Design review of a nanobody against ADP-ribosylation/crystallin J1

The target, bacterial ADP-ribosylation/crystallin J1 or possibly one domain of it: MIAPTRLYRPVGEAELALIEAAGWRAFPPRLAEQPIFYPVLNFEYAEQIARDWNSKHEDAGVGYVVEFDLTGDPTGRWPVQIAGGRTHQELWVPAEELDAFNELIDGKIRLSATYREGRMVGKAE

The starting nanobody: QVQLQESGGGLVQPGGSLRLSCAASGSSSFIMLMGWYRQAPGKQREQVATILYDGSTEYADSVKGRFTISRDNAKNTVYLQMNSLKPEDTAVYYCNARVLGKRFGNSISWGQGTQVTVSS

Modelled complex:
């Protein structure tokens, strides 16, 4: 049995609401003209984006990090990509494969941290 | 939309120096990453140097110690200081930027390139 893989994603208010509407079990489809869904492997990477971009530059002034586990090892299907620095690891999931990705989610997507105006205002566990 | 404009290329003798600039323009864009790539005739485009918005950098092994990337966030401009230039550094140098959008969307913008020629 392969141990589950823990992944993260920075999300804003709109995407978090859609995750909640899906019972915390699936990410929503990509917006038009967005061919790739980007889950990330490092909490600190997701934190940087949620803290520095979502909470400062998106409409609601809030950013979130969500975390979730996948059954098995997803990197055979979606190889790890490095985005900028060496500790910025992500997967590139084509939009048409997102349903298959969602089926691998083991349990629920969970809220891990909340940021407002560039500052953490909540942290789970 | 982010537009990228490179400048600073030219002809230089071996051992010389050049400084490339790349200015980004476009309203309200969050530029996560800027960088320089190069393409010599008949070769694939290769990474030269990248810099994140937090100042952290990555260099190709072939340029470490000779090239320095820096970023002026207030001007949305990235610079590449190239010292101890060699004929093998001859290439078109391209600036690029990774720009964040809604729902953690990512787009890559490229400049049109600037020629660097290192020759006697």
């Amino acid at each position: 049995m392969i141990a589950p893989t823990r992944l993260y994603r920075p999300v804003g208010e709109a995407e978090l609401a859609l995750i909640e509407a899906a019972g915390w079990r699936a990410f929503p489809p990509r917006l038009a003209e967005q061919p790739i869904f980007y889950p990330v492997l490092n909490f600190e990477y997701a934190e940087q984006i949620a803290r520095d971009w979502n909470s400062k530059h998106e409409d609601a002034g809030v950013g979130y990090v969500v975390e979730f586990d996948l059954t098995g090892d997803p990197t055979g299907r979606w190889p790890v990509q490095i985005a900028g620095g060496r500790t910025h690891q992500e997967l590139w999931v084509p939009a048409e494969e997102l349903d298959a990705f969602n089926e691998l989610i083991d349990g629920k997507i969970r809220l891990s941290a909340t940021y407002r105006e560039g500052r953490m205002v909540g942290k789970a566990e | 939309q982010v537009q990228l404009q490179e400048s600073g290329g030219g002809l230089v003798q071996p051992g010389g120096s050049l400084r490339l600039s790349c200015a980004a323009s476009g309203s309200s864009s969050f530029i996560m990453l800027m960088g320089w790539y190069r393409q010599a005739p008949g070769k694939q485009r290769e990474q030269v140097a990248t810099i994140l918005y937090d100042g952290s950098t990555e260099y190709a092994d072939s340029v470490k110690g000779r090239f320095t990337i820096s970023r002026d966030n207030a001007k949305n401009t990235v610079y590449l200081q190239m010292n101890s230039l060699k004929p093998e550094d001859t290439a078109v140098y391209y600036c690029n930027a990774r720009v964040l959008g809604k729902r953690f969307g990512n787009s890559i913008s490229w400049g049109q390139g600037t020629q660097v020629t290192v020759s006697s």

The target site comprised helical residues (Tyr45, Gln48, Ile49, Arg51, Asp52, Trp53, His57), strand residues (His88, Glu90, Trp92) and loop residues (Glu33, Gln34, Tyr38, Glu58, Asp59, Ile82 to Arg86). All structures here were modeled, so every binding effect is a prediction, not a measurement. Numbering runs sequentially along each chain, not by an antibody scheme. Each variant was made by mutating the incumbent, the best binder so far, and was compared with it.

1. With p.Arg103Ile included, the binder was predicted to underperform the incumbent by far. This CDR3 arginine had formed a salt bridge with target Glu15, backbone hydrogen bonds to Arg9 and Arg30, and packing against Pro28 and Leu31. Isoleucine made only a backbone hydrogen bond to Gln34, and the pose shifted. The position probably needed arginine's reach and charge.

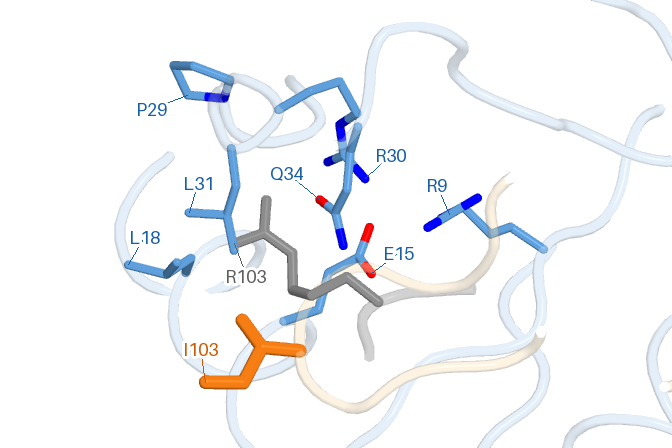
Close-up of p.Arg103Ile with target Arg9, Glu15, Arg30 and Gln34, showing the old side chain in gray, the new in orange and target residues in blue. Dashes in these pictures mark polar contacts in a single prediction; the text counts only contacts that most of the models share.

2. The bottom line on p.Gly101Ser was essentially unaffected predicted binding. Both residues only grazed target Trp53 from CDR3. In a shifted pose, binder Lys102 gained a salt bridge to target Asp59 while binder Asp54 lost its hydrogen bond to Gln48, among other exchanges that may have cancelled out. The incumbent stayed.

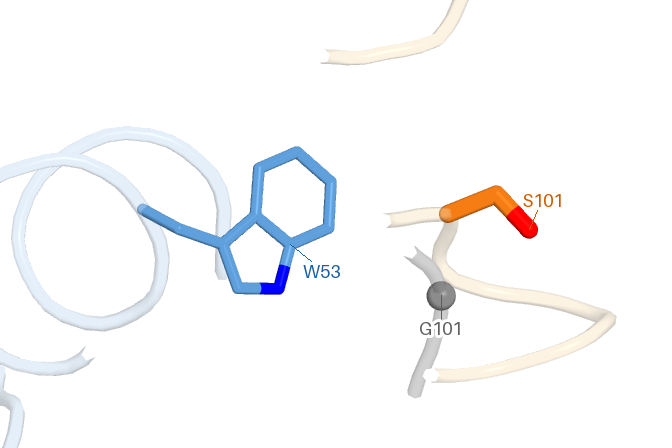
Close-up of p.Gly101Ser with target Trp53.

3. The modeled interface for p.Ser28Ile + p.Met32Phe + p.Leu100Phe was better than the incumbent's, and all three were carried forward. In CDR1, position 28 made no steady contact either way, while Phe32 kept methionine's packing on target Tyr45 and Ile49 and added Gln48 and His88. In CDR3, Phe100 covered target Ile49 and Trp53, as leucine had. The pose shifted, letting framework Tyr37 and Gln47 hydrogen-bond to the backbone of target Ile82 and Gly84. Broad rings plausibly suited this hydrophobic helical surface, though no mutation was isolated.

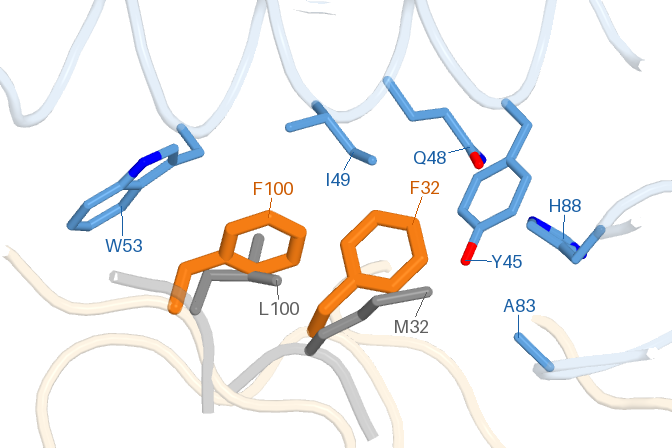
Close-up of p.Met32Phe + p.Leu100Phe with target Tyr45, Gln48, Ile49, Trp53 and His88.

4. For p.Thr50Lys, the computed verdict was strongly detrimental. Threonine in CDR2 had packed on target Gly84 and hydrogen-bonded to its backbone. Lysine packed on Ala83 and Gly84 and bonded to the backbone of Ile82 and Ala83, but binder Gln47 lost its bond to Gly84. A long, charged side chain may have been hard to bury against this loop.

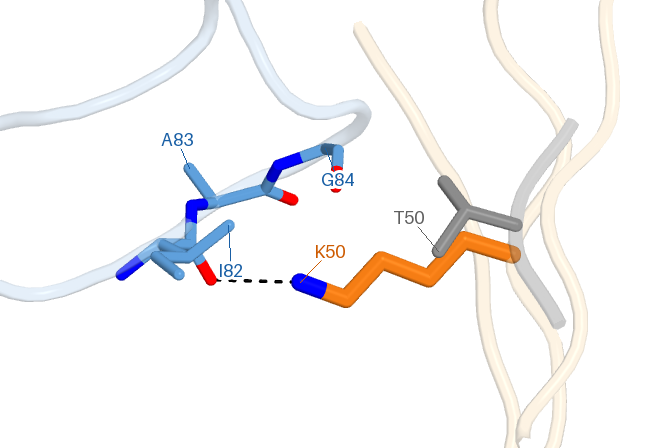
Close-up of p.Thr50Lys with target Ile82, Ala83 and Gly84.

5. The entry p.Phe30Ala + p.Phe100Gly + p.Gly101Leu was a large predicted regression. Alanine in CDR1 kept target Trp53 but lost His57, while Gly100 lost Ile49 and scarcely reached Trp53. Leu101 picked up target Gln34, but binder Phe32 lost Tyr45 and His88. Removing two rings from around Trp53 was the likely cause, although the mutations' effects could not be separated.

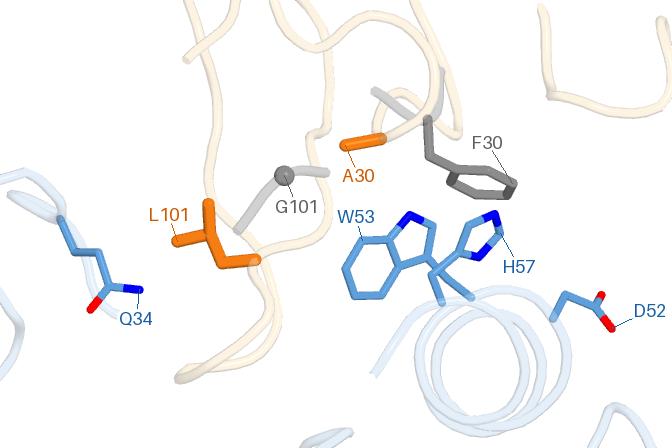
Close-up of p.Phe30Ala + p.Gly101Leu with target Gln34, Asp52, Trp53 and His57.

6. As long as it carried p.Asn106Asp, the binder was expected to underperform the incumbent. Both CDR3 side chains packed on target Tyr38, though binder Gln47 lost its bond to Gly84. With shape nearly unchanged, the cost may have come from placing a negative charge against an aromatic ring.

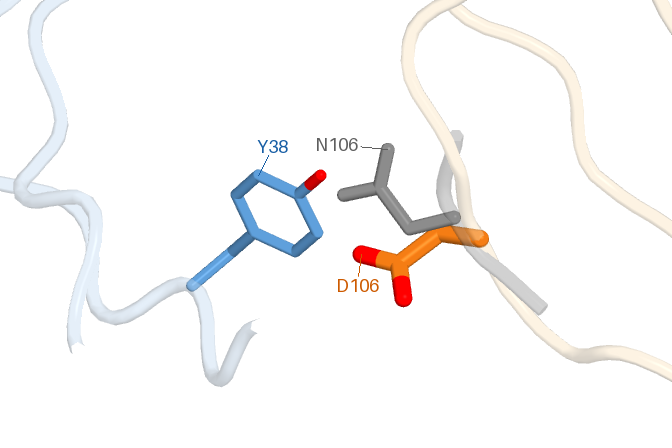
Close-up of p.Asn106Asp with target Tyr38.

7. For p.Leu33Phe + p.Tyr53Phe + p.Glu58Ala, the bottom line was much poorer predicted binding. In CDR1, Phe33 added target Gly84 to leucine's contact with Ala83. In CDR2, Phe53 lacked the hydroxyl for tyrosine's hydrogen bond to target Asp52 and also lost Gln48, while Ala58 gave up packing on Gly85 and a bond to the Arg86 backbone. The lost polar contacts may have outweighed the added packing.

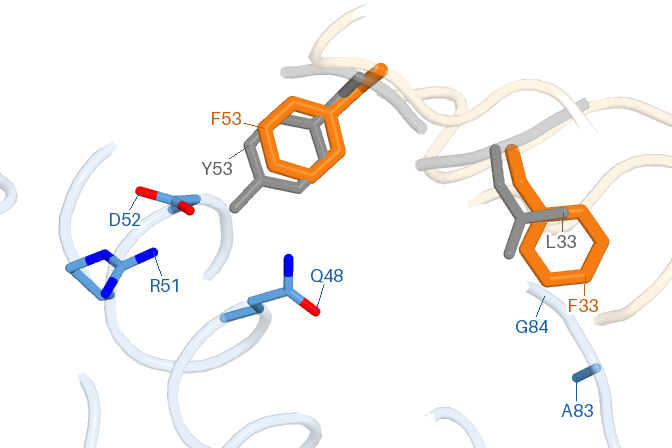
Close-up of p.Tyr53Phe + p.Leu33Phe with target Gln48, Asp52, Ala83 and Gly84.

8. With p.Thr50Ser, the modeled interface was about equal to the incumbent's, and threonine stayed. Serine only brushed target Gly84 and Gly85, without threonine's hydrogen bond. That bond therefore seemed dispensable, suggesting that lysine's problem had been its bulk or charge.

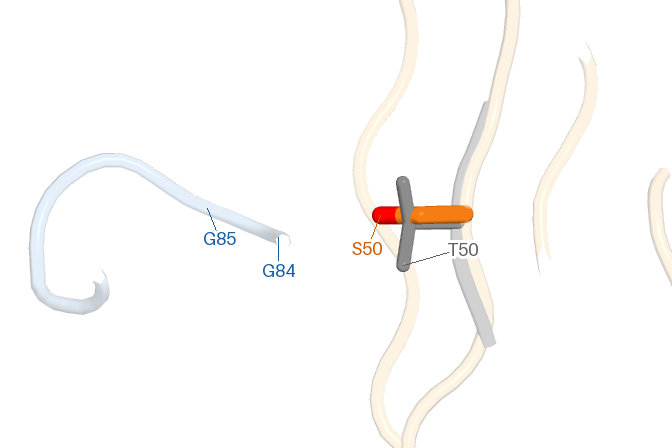
Close-up of p.Thr50Ser with target Gly84 and Gly85.

9. The p.Arg98Phe + p.Phe104Tyr + p.Ile108Tyr variant was judged detrimental in the prediction. Within CDR3, Phe98 gave up the salt bridge to target Glu90, and Tyr104 lay on Leu31 and Gln34 instead of Glu33. Tyr108 kept target Trp92, added Tyr38 and Glu90, and hydrogen-bonded to the latter. Those additions may have failed to compensate for the missing charge pair.

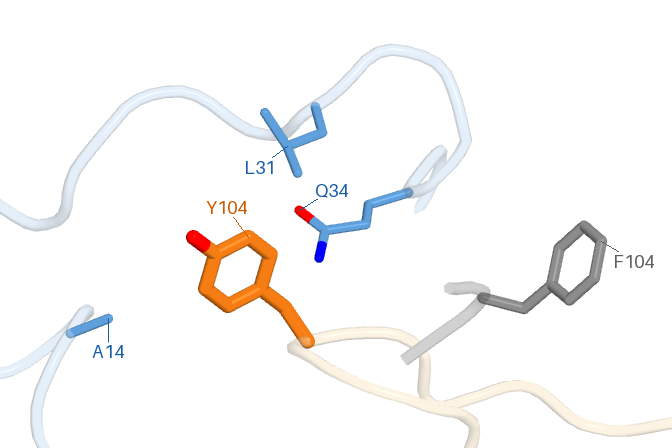
Close-up of p.Phe104Tyr with target Ala14, Leu31 and Gln34, the old binder laid onto the new pose.

10. Against the target, p.Tyr53Arg + p.Glu58Asp + p.Gly105Ala was a steep computed regression. Arg53 made no steady contact, although its charge might have complemented target Asp52. The shorter Asp58 packed on target Gly84 and Gly85 but lost the Arg86 backbone bond, and Ala105 in CDR3 settled against Gln34. As in variant 7, binder positions 53 and 58 changed together, so neither could be singled out.

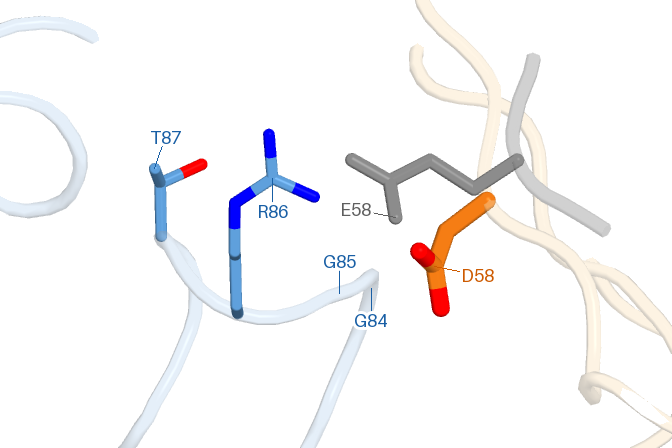
Close-up of p.Glu58Asp with target Gly84, Gly85 and Arg86.

11. With p.Leu33Thr + p.Leu52Lys + p.Gly101Glu included, the binder was predicted to fall far behind the incumbent. The two leucines had packed on target Ala83 and His88, respectively, and the glycine had grazed Trp53. The variant could not be placed reliably, so its contacts were unknown. Polar and charged groups may have disrupted these packing sites.

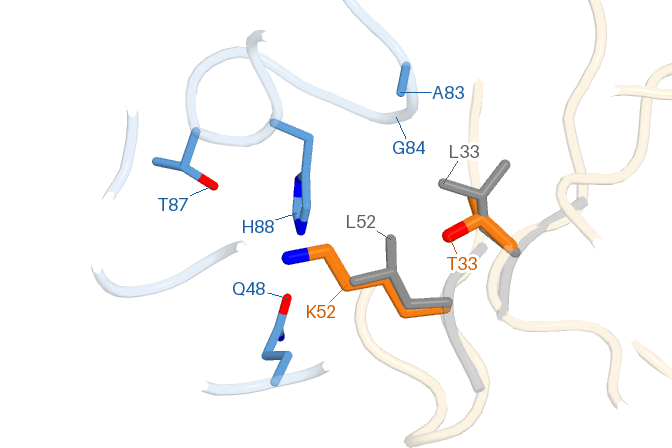
Close-up of p.Leu52Lys + p.Leu33Thr with target Ala83, Gly84 and His88, the variant laid onto the earlier design's pose.

12. The bottom line on p.Phe32Gln was far poorer predicted binding. Glutamine traded the ring's packing on target Tyr45, Gln48, Ile49 and His88 for a hydrogen bond to Tyr45. The pose shifted, and both framework bonds to the target's loop backbone disappeared. This single mutation suggested that hydrophobic bulk here helped seat the binder.

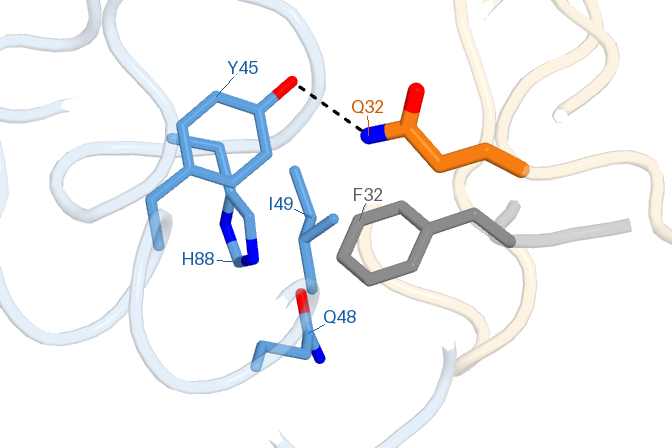
Close-up of p.Phe32Gln with target Tyr45, Gln48, Ile49 and His88.

13. Binding with p.Arg98Met was modeled as far worse than the incumbent's, and no dependable pose emerged. Methionine is long and flexible but cannot form arginine's salt bridge to target Glu90. This pointed to the charge pair as an anchor, although variant 9 had lost it at a smaller cost alongside other mutations.

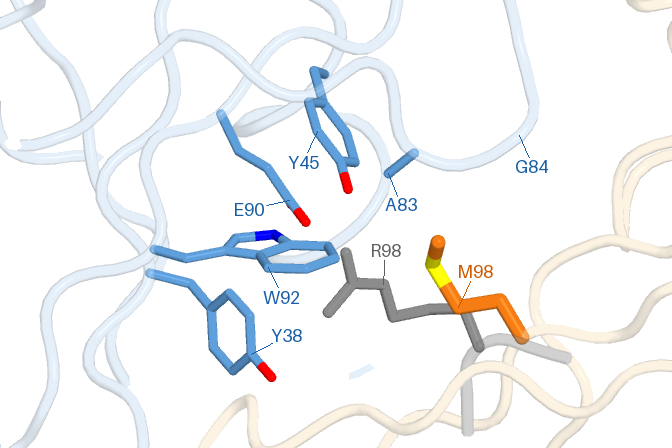
Close-up of p.Arg98Met with target Tyr45, Glu90 and Trp92.

14. On p.Gly101Ser, now in the background from variant 3, the computed verdict was beneficial, and it joined the incumbent. Serine still only skimmed target Trp53, but binder Arg103 gained a backbone hydrogen bond to target Gln34. Replacing flexible glycine may have steadied CDR3. Since the same mutation had been neutral in variant 2, its value apparently depended on its surroundings.

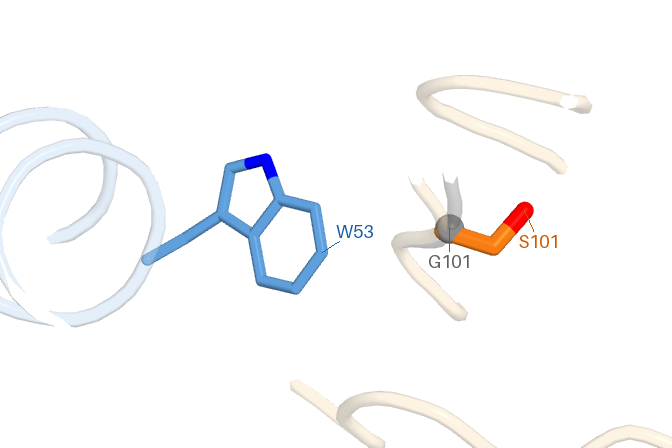
Close-up of p.Gly101Ser with target Trp53.

15. The entry p.Phe30Tyr + p.Asn106Tyr + p.Ile108Trp brought no appreciable predicted change and was not kept. Tyr30 retained target Trp53 and His57 but lost Asp52. Tyr106 extended from target Tyr38 to Arg9, Pro10 and Ile49, hydrogen-bonding to Asn54 and the Pro10 backbone. Trp108 extended from Trp92 to Tyr38, Ala83 and Glu90, bonding to the last. The contacts did not explain why this broader interface earned nothing.

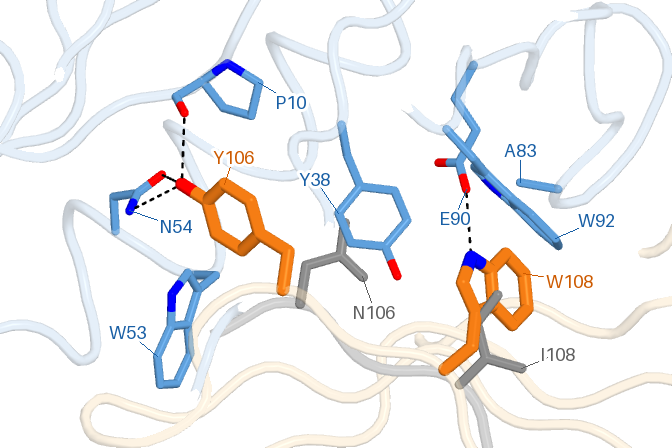
Close-up of p.Asn106Tyr + p.Ile108Trp with target Pro10, Tyr38, Asn54, Glu90 and Trp92.

16. Carrying p.Leu52Pro + p.Tyr53Trp + p.Glu58Gln, the binder was expected to trail the incumbent widely. Pro52 lost target His88, and Trp53 in the binder lost target Gln48 and Asp52. Gln58 kept Gly85 and gained a bond to the Arg86 backbone, so the damage more likely lay at the first two positions, where proline may also have distorted CDR2.

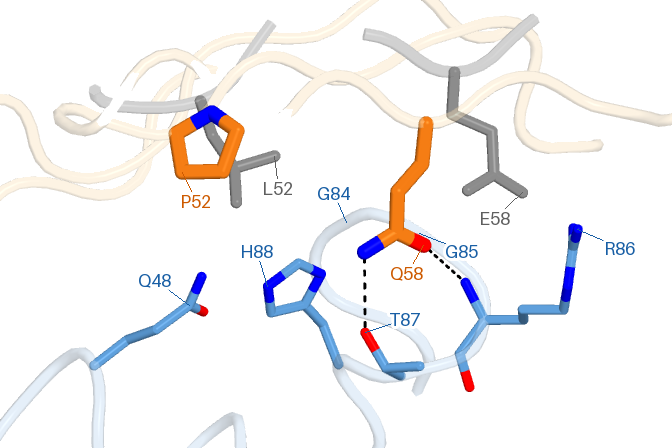
Close-up of p.Glu58Gln + p.Leu52Pro with target Gln48, Gly85, Arg86 and His88.

17. For p.Phe32His, the bottom line was much weaker predicted binding. Histidine kept target Tyr45 and hydrogen-bonded to Gln48, but lost Ile49 and His88. Like glutamine, this smaller, polar ring apparently could not replace broad nonpolar packing with a hydrogen bond.

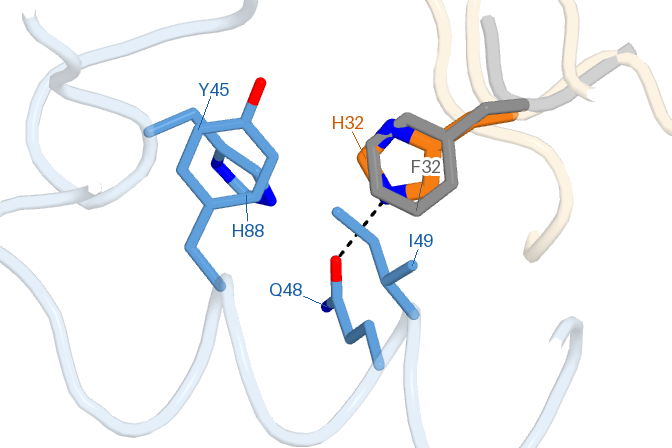
Close-up of p.Phe32His with target Tyr45, Gln48, Ile49 and His88.

18. The modeled interface for p.Phe30Leu was far worse than the incumbent's. Leucine held target Trp53 but lost Asp52 and His57. Despite new hydrogen bonds elsewhere, binder Arg103 also lost its salt bridge to target Glu33 and its bond to Gln34. Given the alanine and tyrosine variants, a ring spanning Trp53 and His57 seemed to matter more than hydrophobicity alone.

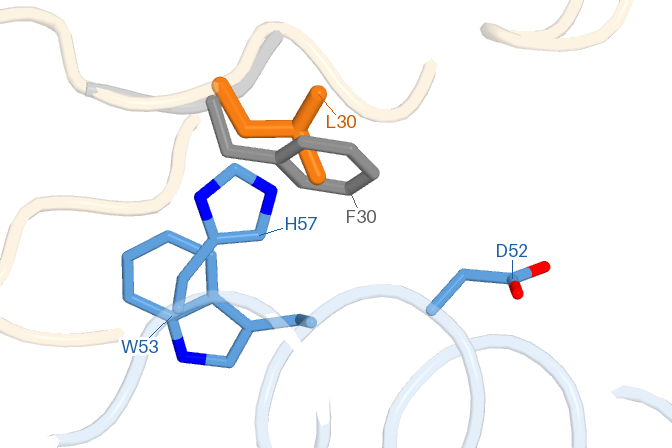
Close-up of p.Phe30Leu with target Asp52, Trp53 and His57.

The best design overall was variant 14, carrying p.Ser28Ile + p.Met32Phe + p.Leu100Phe + p.Gly101Ser. It had a confidently modeled interface and was predicted to bind far better than the start.

Its sequence: QVQLQESGGGLVQPGGSLRLSCAASGSISFIFLMGWYRQAPGKQREQVATILYDGSTEYADSVKGRFTISRDNAKNTVYLQMNSLKPEDTAVYYCNARVFSKRFGNSISWGQGTQVTVSS

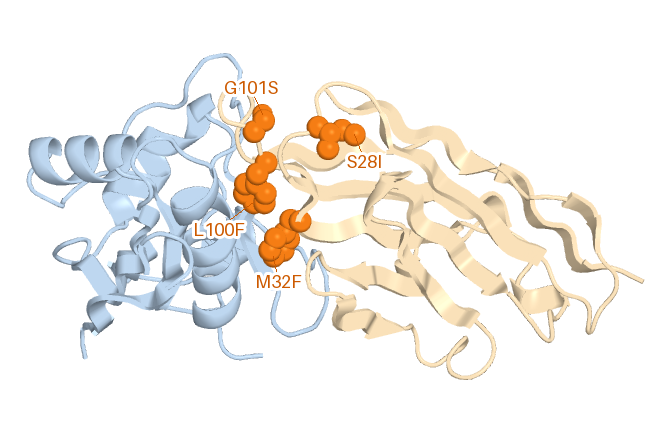
The whole final complex, with the target pale blue, the binder pale orange and side chains that differ from the start as orange spheres.

The predictions favored aromatic packing on the target's helical surface: binder Phe30 across Trp53 and His57, Phe32 against Tyr45, Gln48, Ile49 and His88, and, with less direct evidence, Phe100 on Ile49 and Trp53. They also favored positive charges facing the target's acids, with Arg98 at Glu90 and Arg103 at Glu33. Binder Lys102 paired with Asp59 but was never varied.

Against the target's Gly84 loop, the models preferred a small, uncharged residue at binder position 50. Serine at 101 helped only in the later background. Binder Leu33 on Ala83, Leu52 on His88 and Tyr53 bonded to Asp52 looked worth keeping, though they were changed only in combinations. The predictions argued against polar residues at binder position 32, leucine at 30, lysine at 50, aspartate at 106 and the loss of either arginine, and they gave no reason to add contacts for their own sake.